Client: The target is bacterial Hydrogenase-4 component J: MNGDIVFYRLNAKIMERDGDIPADAKQVIYYSLAIGHHVGVFDCFKPVLRCSGDFYQRLVTALPEGEARRKLDGIHRFGEITIDRSHTELLGAAIDQVSPALDSESADWLRELGTSLAAIEAEPAIYLMGRRL

The starting nanobody, numbered sequentially along its chain, is: EVQLVESGGGQVETGGSLRLSCQASGSTFSKYAMAWFRQRPGKEREFVATISSIDGSTTYGSSVKGRFTISRDNAKSTVYLQMNSLKPEDTAVYYCYAERLVDVSWGQGTQVTVSS

Predicted complex (target, then binder):
């Protein structure tokens, strides 16, 4: 897998959450999300997670076989994935299960993903968009 | 946040068996992945076994696979480690571990000593 993998933390109510989005990007993002166009809008944000494609593939392979692995492997198949409240329990359980057995770099990366999952559970308007650069 | 208390440690002869228990209190136990770690004298803490919060699937360290069994009872908020065919190299302090997203907890440990 070539190229870096990035995850962005977004808010479905973007006009109500000003601190994470540059002011000059807000109208473009709002319009793009409202009509389902995502082209270019994610390049305006700083990712909350980033790693090499090879590292990401090792993490995906380390997850238990099942729906959590298939969801994260979706970046390979589709180029991008969305993670929202409907995914947090499944992904969280898989991360929690494997993190104790992993090297510290891998475990820390997965726990940082867990931080975003916890944020989604606390505020359902938050979601993640993962993509390959 | 969850608090964890291990019990069931002790001294046993090579080839013997012990069952460790870990009682959880505080937060909702059923949402936590549970694990056992151990620390041998002079060594770093090492992974022994995990059990999933969702489907109860398990993973074992290679040195204990086939001899140790992790299980959980959500009604009792308890995780167990059945240790069979014990060897002197299994001598360690055994720690209970719980993880739910950013929430991680460790027990205080219970000593297991396997004599020759």
């Amino acid at each position: 897998m070539n190229g870096d993998i990035v995850f962005y933390r977004l808010n479905a109510k973007i006009m109500e959450r000003d601190g994470d989005i540059p002011a000059d990007a807000k109208q473009v993002i709002y319009y793009s999300l409202a009509i389902g166009h995502h082209v270019g809008v994610f390049d305006c944000f700083k990712p909350v997670l980033r790693c090499s494609g090879d590292f990401y593939q090792r993490l995906v392979t380390a997850l238990p076989e099942g729906e959590a692995r298939r969801k994260l492997d979706g970046i390979h198949r589709f180029g991008e994935i969305t993670i929202d409240r409907s995914h947090t329990e499944l992904l969280g359980a898989a991360i929690d299960q494997v993190s104790p057995a992993l090297d510290s770099e891998s475990a820390d990366w997965l726990r940082e993903l867990g931080t975003s999952l916890a944020a989604i559970e606390a505020e359902p308007a938050i979601y993640l968009m993962g993509r390959r650069l | 946040e969850v608090q964890l208390v291990e019990s069931g440690g002790g001294q046993v002869e090579t080839g013997g068996s012990l069952r460790l228990s870990c009682q959880a209190s505080g937060s909702t136990f059923s949402k936590y992945a549970m694990a056992w770690f151990r620390q041998r004298p002079g060594k770093e803490r090492e992974f022994v076994a995990t059990i999933s919060s969702i489907d109860g699937s398990t993973t074992y360290g290679s040195s204990v696979k086939g001899r140790f069994t992790i299980s959980r009872d959500n009604a009792k908020s308890t995780v167990y480690l059945q240790m069979n065919s014990l060897k002197p190299e299994d001598t360690a302090v055994y720690y209970c571990y719980a993880e739910r997203l950013v929430d991680v907890s460790w027990g205080q440990g219970t000593q297991v000593t396997v004599s020759s």

Consultant: All structures and outcomes here come from computation, not from measurement.

Client: The first trial is E99Y+L101F, in CDR3. What do those residues touch?

Consultant: E99 forms a salt bridge with target R111 but lies against the like-charged D96. L101 contacts target G92, L117 and A118, and its backbone hydrogen-bonds to D96. The variant is a much poorer predicted binder, with no reliable pose. Lost charge pairing or aromatic bulk could be responsible.

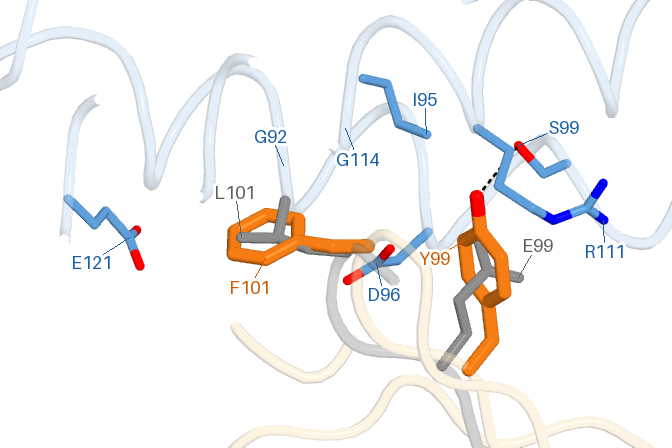
E99Y+L101F near target D96 and R111, with old side chains gray, new ones orange and target residues blue. These views use one predicted model apiece and draw its polar contacts as dashes; a bond that most other predictions lack is treated as absent in the text.

Client: What about S52R+R100K+L101G?

Consultant: Besides L101, this replaces CDR2's S52, which rests on target Q97, and CDR3's R100, which pairs with target E121. Predicted binding is far poorer, and the placement is uncertain. Glycine removes a hydrophobic side chain, but any of the three could contribute.

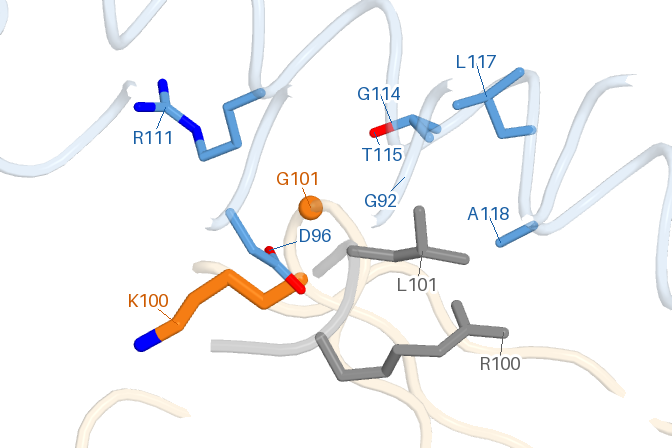
R100K and L101G near target D96, L117 and A118.

Client: And I54V+E99Q+L101Q?

Consultant: I54, in CDR2, touches target E89 and A93, while the other two flank target D96. This is also a much poorer predicted binder, without a dependable pose. Polar glutamine may suit the leucine's greasy site badly.

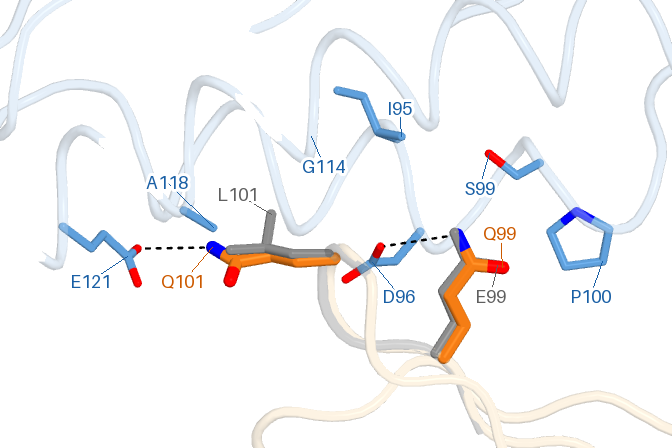
E99Q and L101Q near target I95, D96 and A118.

Client: What does T50V do?

Consultant: T50, in CDR2, lies against target P100. The substitution gives a better predicted binder and becomes the incumbent. V50 contacts target Q97 instead. Swapping a hydroxyl for a methyl keeps the size and probably makes this position easier to bury.

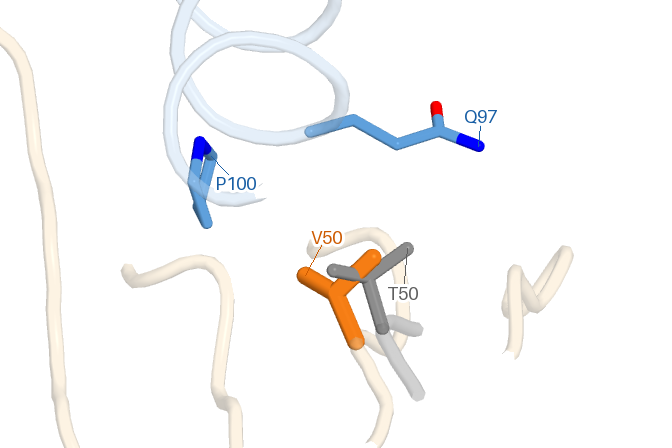
T50V beside target Q97 and P100.

Client: On that incumbent, how does S53F+I54V fare?

Consultant: In CDR2, S53 only grazes target A93, and I54 meets E89 and A93. The pair is far poorer in predicted binding and yields no trustworthy pose. The added ring and the shortened neighbor cannot be judged separately.

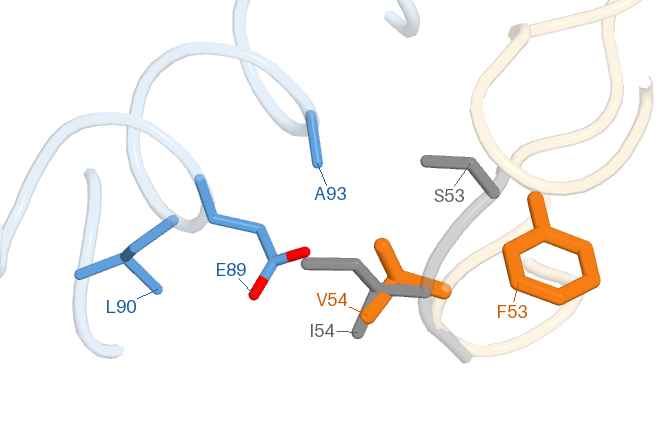
S53F+I54V near target E89, L90 and A93.

Client: What about R100Y alone?

Consultant: R100 supplies the salt bridge to target E121. Tyrosine makes a much poorer predicted binder with no settled position on the target. The charge pair likely matters, though arginine's reach and shape may too.

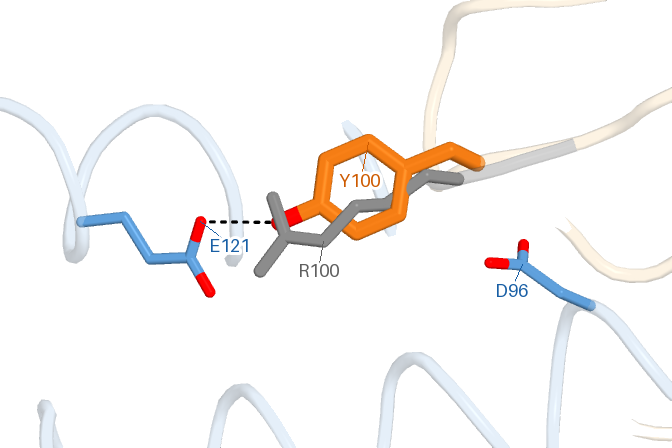
R100Y with target D96 and E121.

Client: And R100K+L101T?

Consultant: These replace the partner of target E121 and the leucine against G92, L117 and A118. Predicted binding is again far poorer, with the pose unresolved. Keeping a positive charge is not enough here, although the smaller, polar threonine could explain the loss.

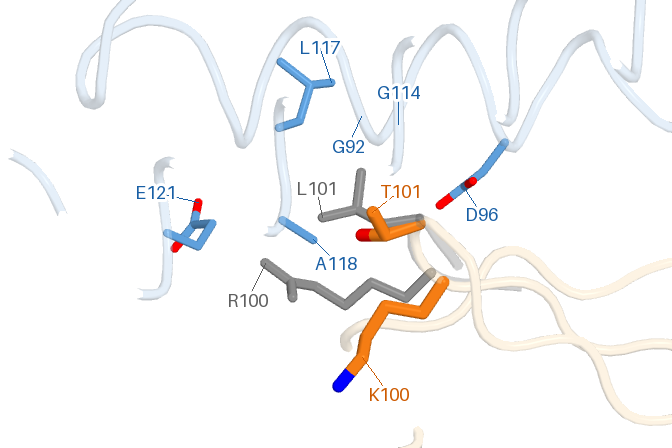
R100K+L101T near target L117, A118 and E121.

Client: How about A33T+V50I+R100N?

Consultant: CDR1's A33 sits against target D96, V50 against Q97, and R100 pairs with E121. The result is a much poorer predicted binder that cannot be placed reliably. Asparagine cannot form the salt bridge, and the two enlarged residues may crowd the target helix.

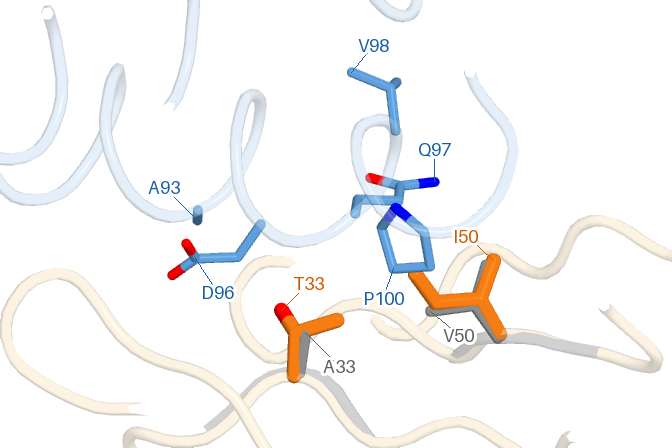
A33T and V50I, overlaid on the earlier design's pose, near target D96 and Q97.

Client: What happens with Y97I+E99V+L101F?

Consultant: In the incumbent, CDR3's Y97 contacts target P100, E99 touches D96 and hydrogen-bonds to target S99, and L101 lies by G92, L117 and A118. Together they make a far poorer predicted binder, lacking a credible pose. With three interface residues changed, the cause stays open.

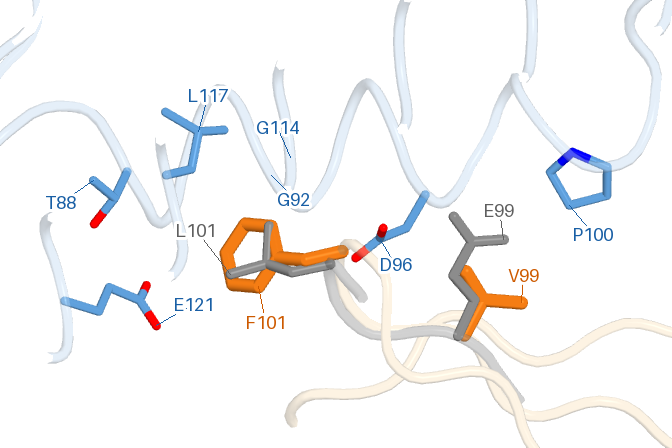
E99V and L101F, overlaid on the earlier design's pose, near target D96, P100 and L117.

Client: And Y97V by itself?

Consultant: It replaces the ring resting on target P100. Predicted binding is much poorer, and no clear pose emerges. Aromatic rings pack well against proline, and valine may be too short to reach it or support the loop.

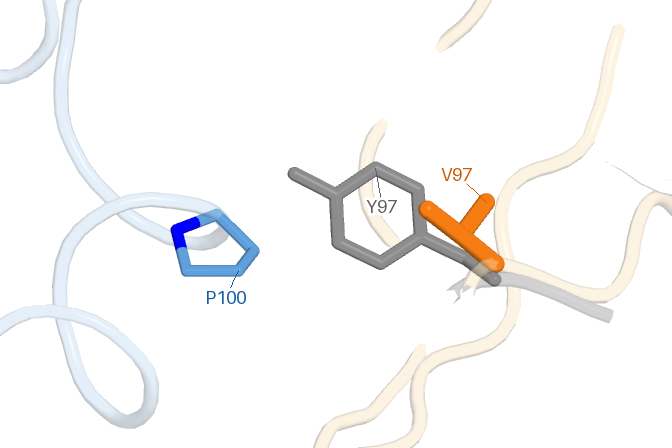
Y97V beside target P100.

Client: What about I54V+T59V?

Consultant: I54 touches target E89 and A93, while T59, also in CDR2, just brushes Q97. This is a poorer predicted binder. V54 keeps A93 but loses E89, and V59 only skims target Q97 and A101. The lost packing may account for it, though neither substitution is isolated.

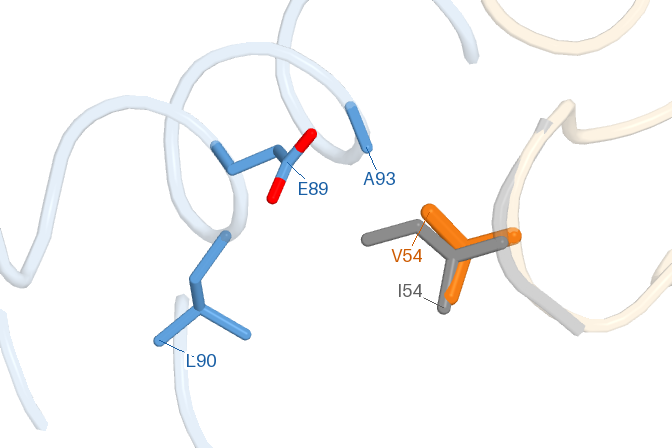
I54V near target E89, L90 and A93.

Client: And A33K+L101W?

Consultant: A33 meets target D96, and L101 nestles against G92, L117 and A118. The variant is a much poorer predicted binder with no convincing pose. Lysine could in principle pair with D96, but both replacements may be too large.

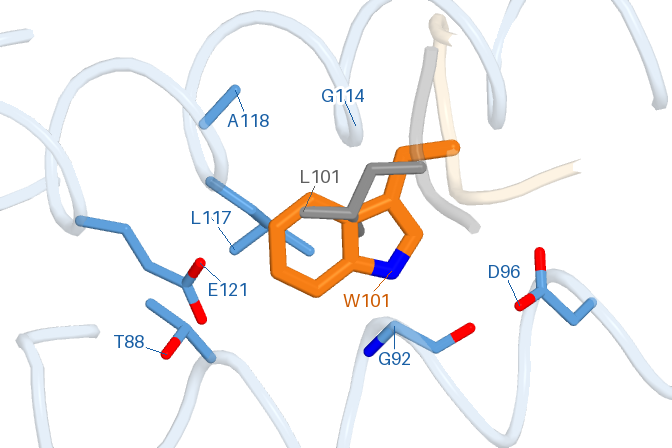
L101W near target G92, L117 and A118.

Client: What does L101I do?

Consultant: It moves the branch point of the side chain touching target G92, L117 and A118. Predicted binding comes out far poorer. I101 keeps the backbone hydrogen bond to D96 and contacts target G114 and A118, but loses G92 and L117. The site seems to select for shape as well as hydrophobicity.

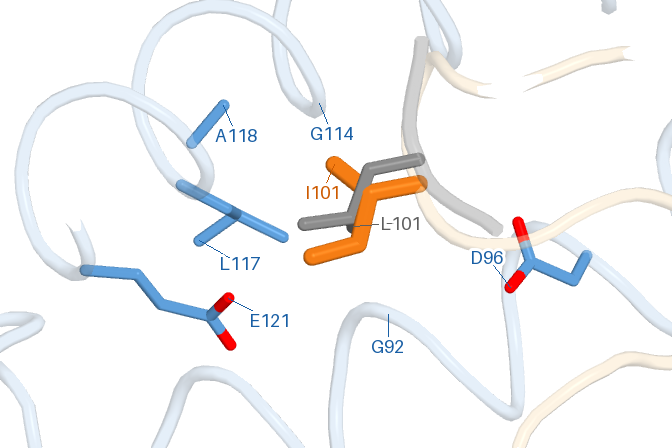
L101I among target G92, G114, L117 and A118.

Client: How does A33Q+Y97L fare?

Consultant: A33 and Y97 contact target D96 and P100, respectively. It is a much poorer predicted binder, and its docking is uncertain. Losing the ring may hurt, as with Y97V, and glutamine may lack room.

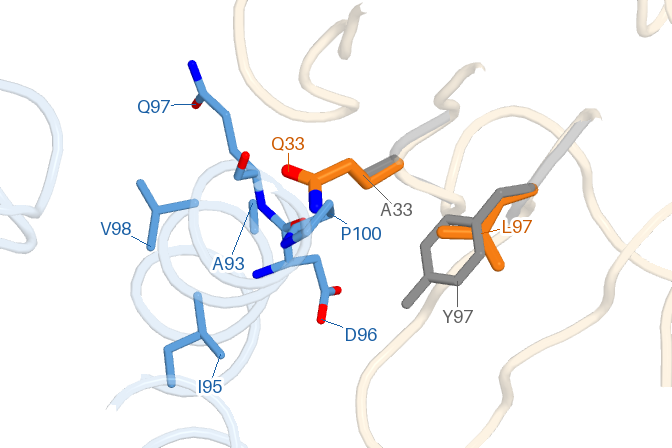
A33Q+Y97L, overlaid on the earlier design's pose, near target D96 and P100.

Client: What about A33S+R100P?

Consultant: The old residues meet target D96 and E121. Predicted binding is far poorer, with no dependable pose. Proline removes the charge and constrains the backbone, so the modest serine substitution need not be the cause.

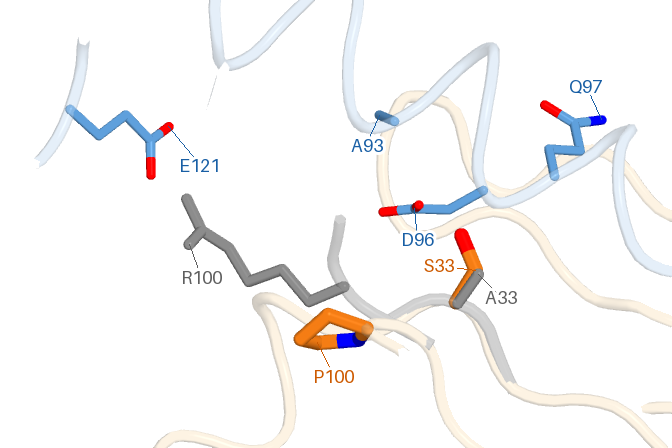
A33S+R100P, overlaid on the earlier design's pose, near target D96 and E121.

Client: And T58A+V102P?

Consultant: T58, in CDR2, has no consistent target contact, and CDR3's V102 touches target T115. This pair is a better predicted binder and becomes the incumbent. A58 still makes no regular contact, while P102 meets target R111 and T115. E99 gains target P100, and L101 trades L117 and A118 for I95 and L110. Proline may stiffen and reseat the loop, though T58A could contribute indirectly.

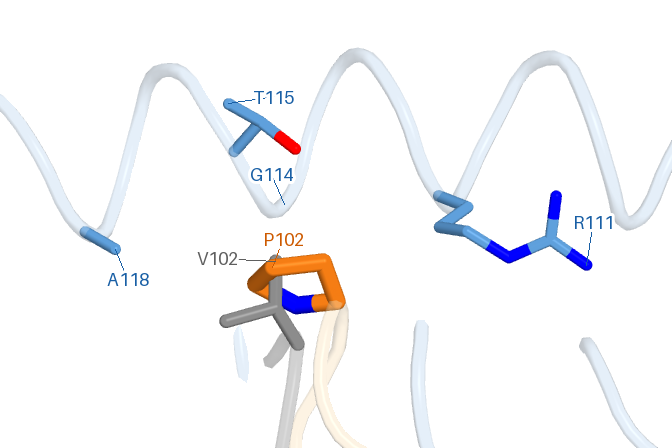
V102P near target R111, G114 and T115.

Client: What about S53H+I54A+E99I on that design?

Consultant: S53 grazes target A93, and I54 leans on it. E99 touches target D96 and P100 and hydrogen-bonds to S99. The trio makes a better predicted binder and is carried forward. H53 now packs against A93 as A54 recedes. I99 keeps D96 and P100, giving up the hydrogen bond but removing the like-charge pairing. V50 meets target P100, and the P102 backbone hydrogen-bonds to R111. Relieved repulsion is plausible but unproven, since earlier uncharged replacements at 99 fared badly, always alongside an L101 substitution.

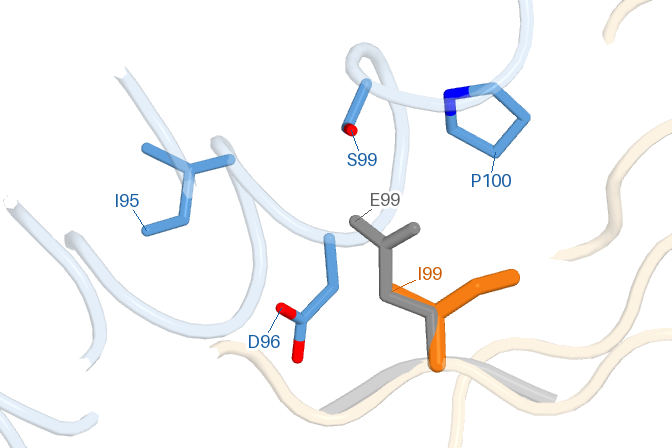
E99I near target I95, D96, S99 and P100.

Client: Which design is best overall?

Consultant: The one carrying T50V+S53H+I54A+T58A+E99I+V102P is a far better predicted binder than the start, with a confidently modelled interface. Its sequence is: EVQLVESGGGQVETGGSLRLSCQASGSTFSKYAMAWFRQRPGKEREFVAVISHADGSATYGSSVKGRFTISRDNAKSTVYLQMNSLKPEDTAVYYCYAIRLPDVSWGQGTQVTVSS

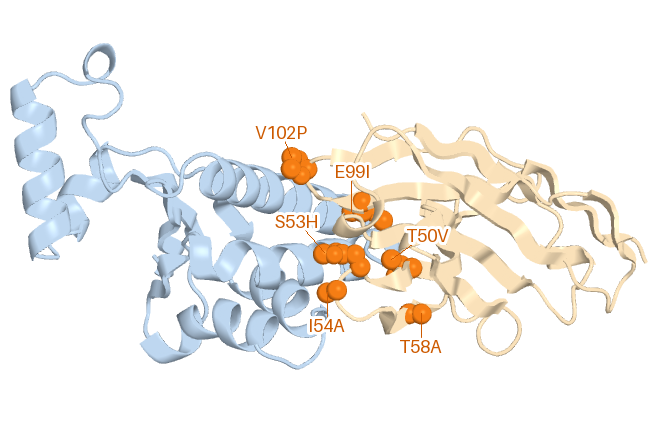
The whole final complex, with the target pale blue, the binder pale orange and side chains differing from the start as orange spheres.

Client: So what does this target want from a binder?

Consultant: The predictions favor nonpolar packing around target P100, supplied by binder A35, F37, F47, V50 and I99. They favor arginine at binder 100, pairing with target E121, and leucine at 101, against target I95, L110 and R111 with a backbone hydrogen bond to D96. Binder S52 and S57 hold target Q97, the latter by a hydrogen bond. Histidine at 53 against target A93, isoleucine at 99 and proline at 102 against G114 and T115 are favored too, but only as parts of combinations.

The predictions argue against replacing binder R100, reshaping L101 or shrinking Y97, although that tyrosine is not among the final design's main contacts. Enlarging binder A33 beside target D96 also looks risky, but it is never tried alone.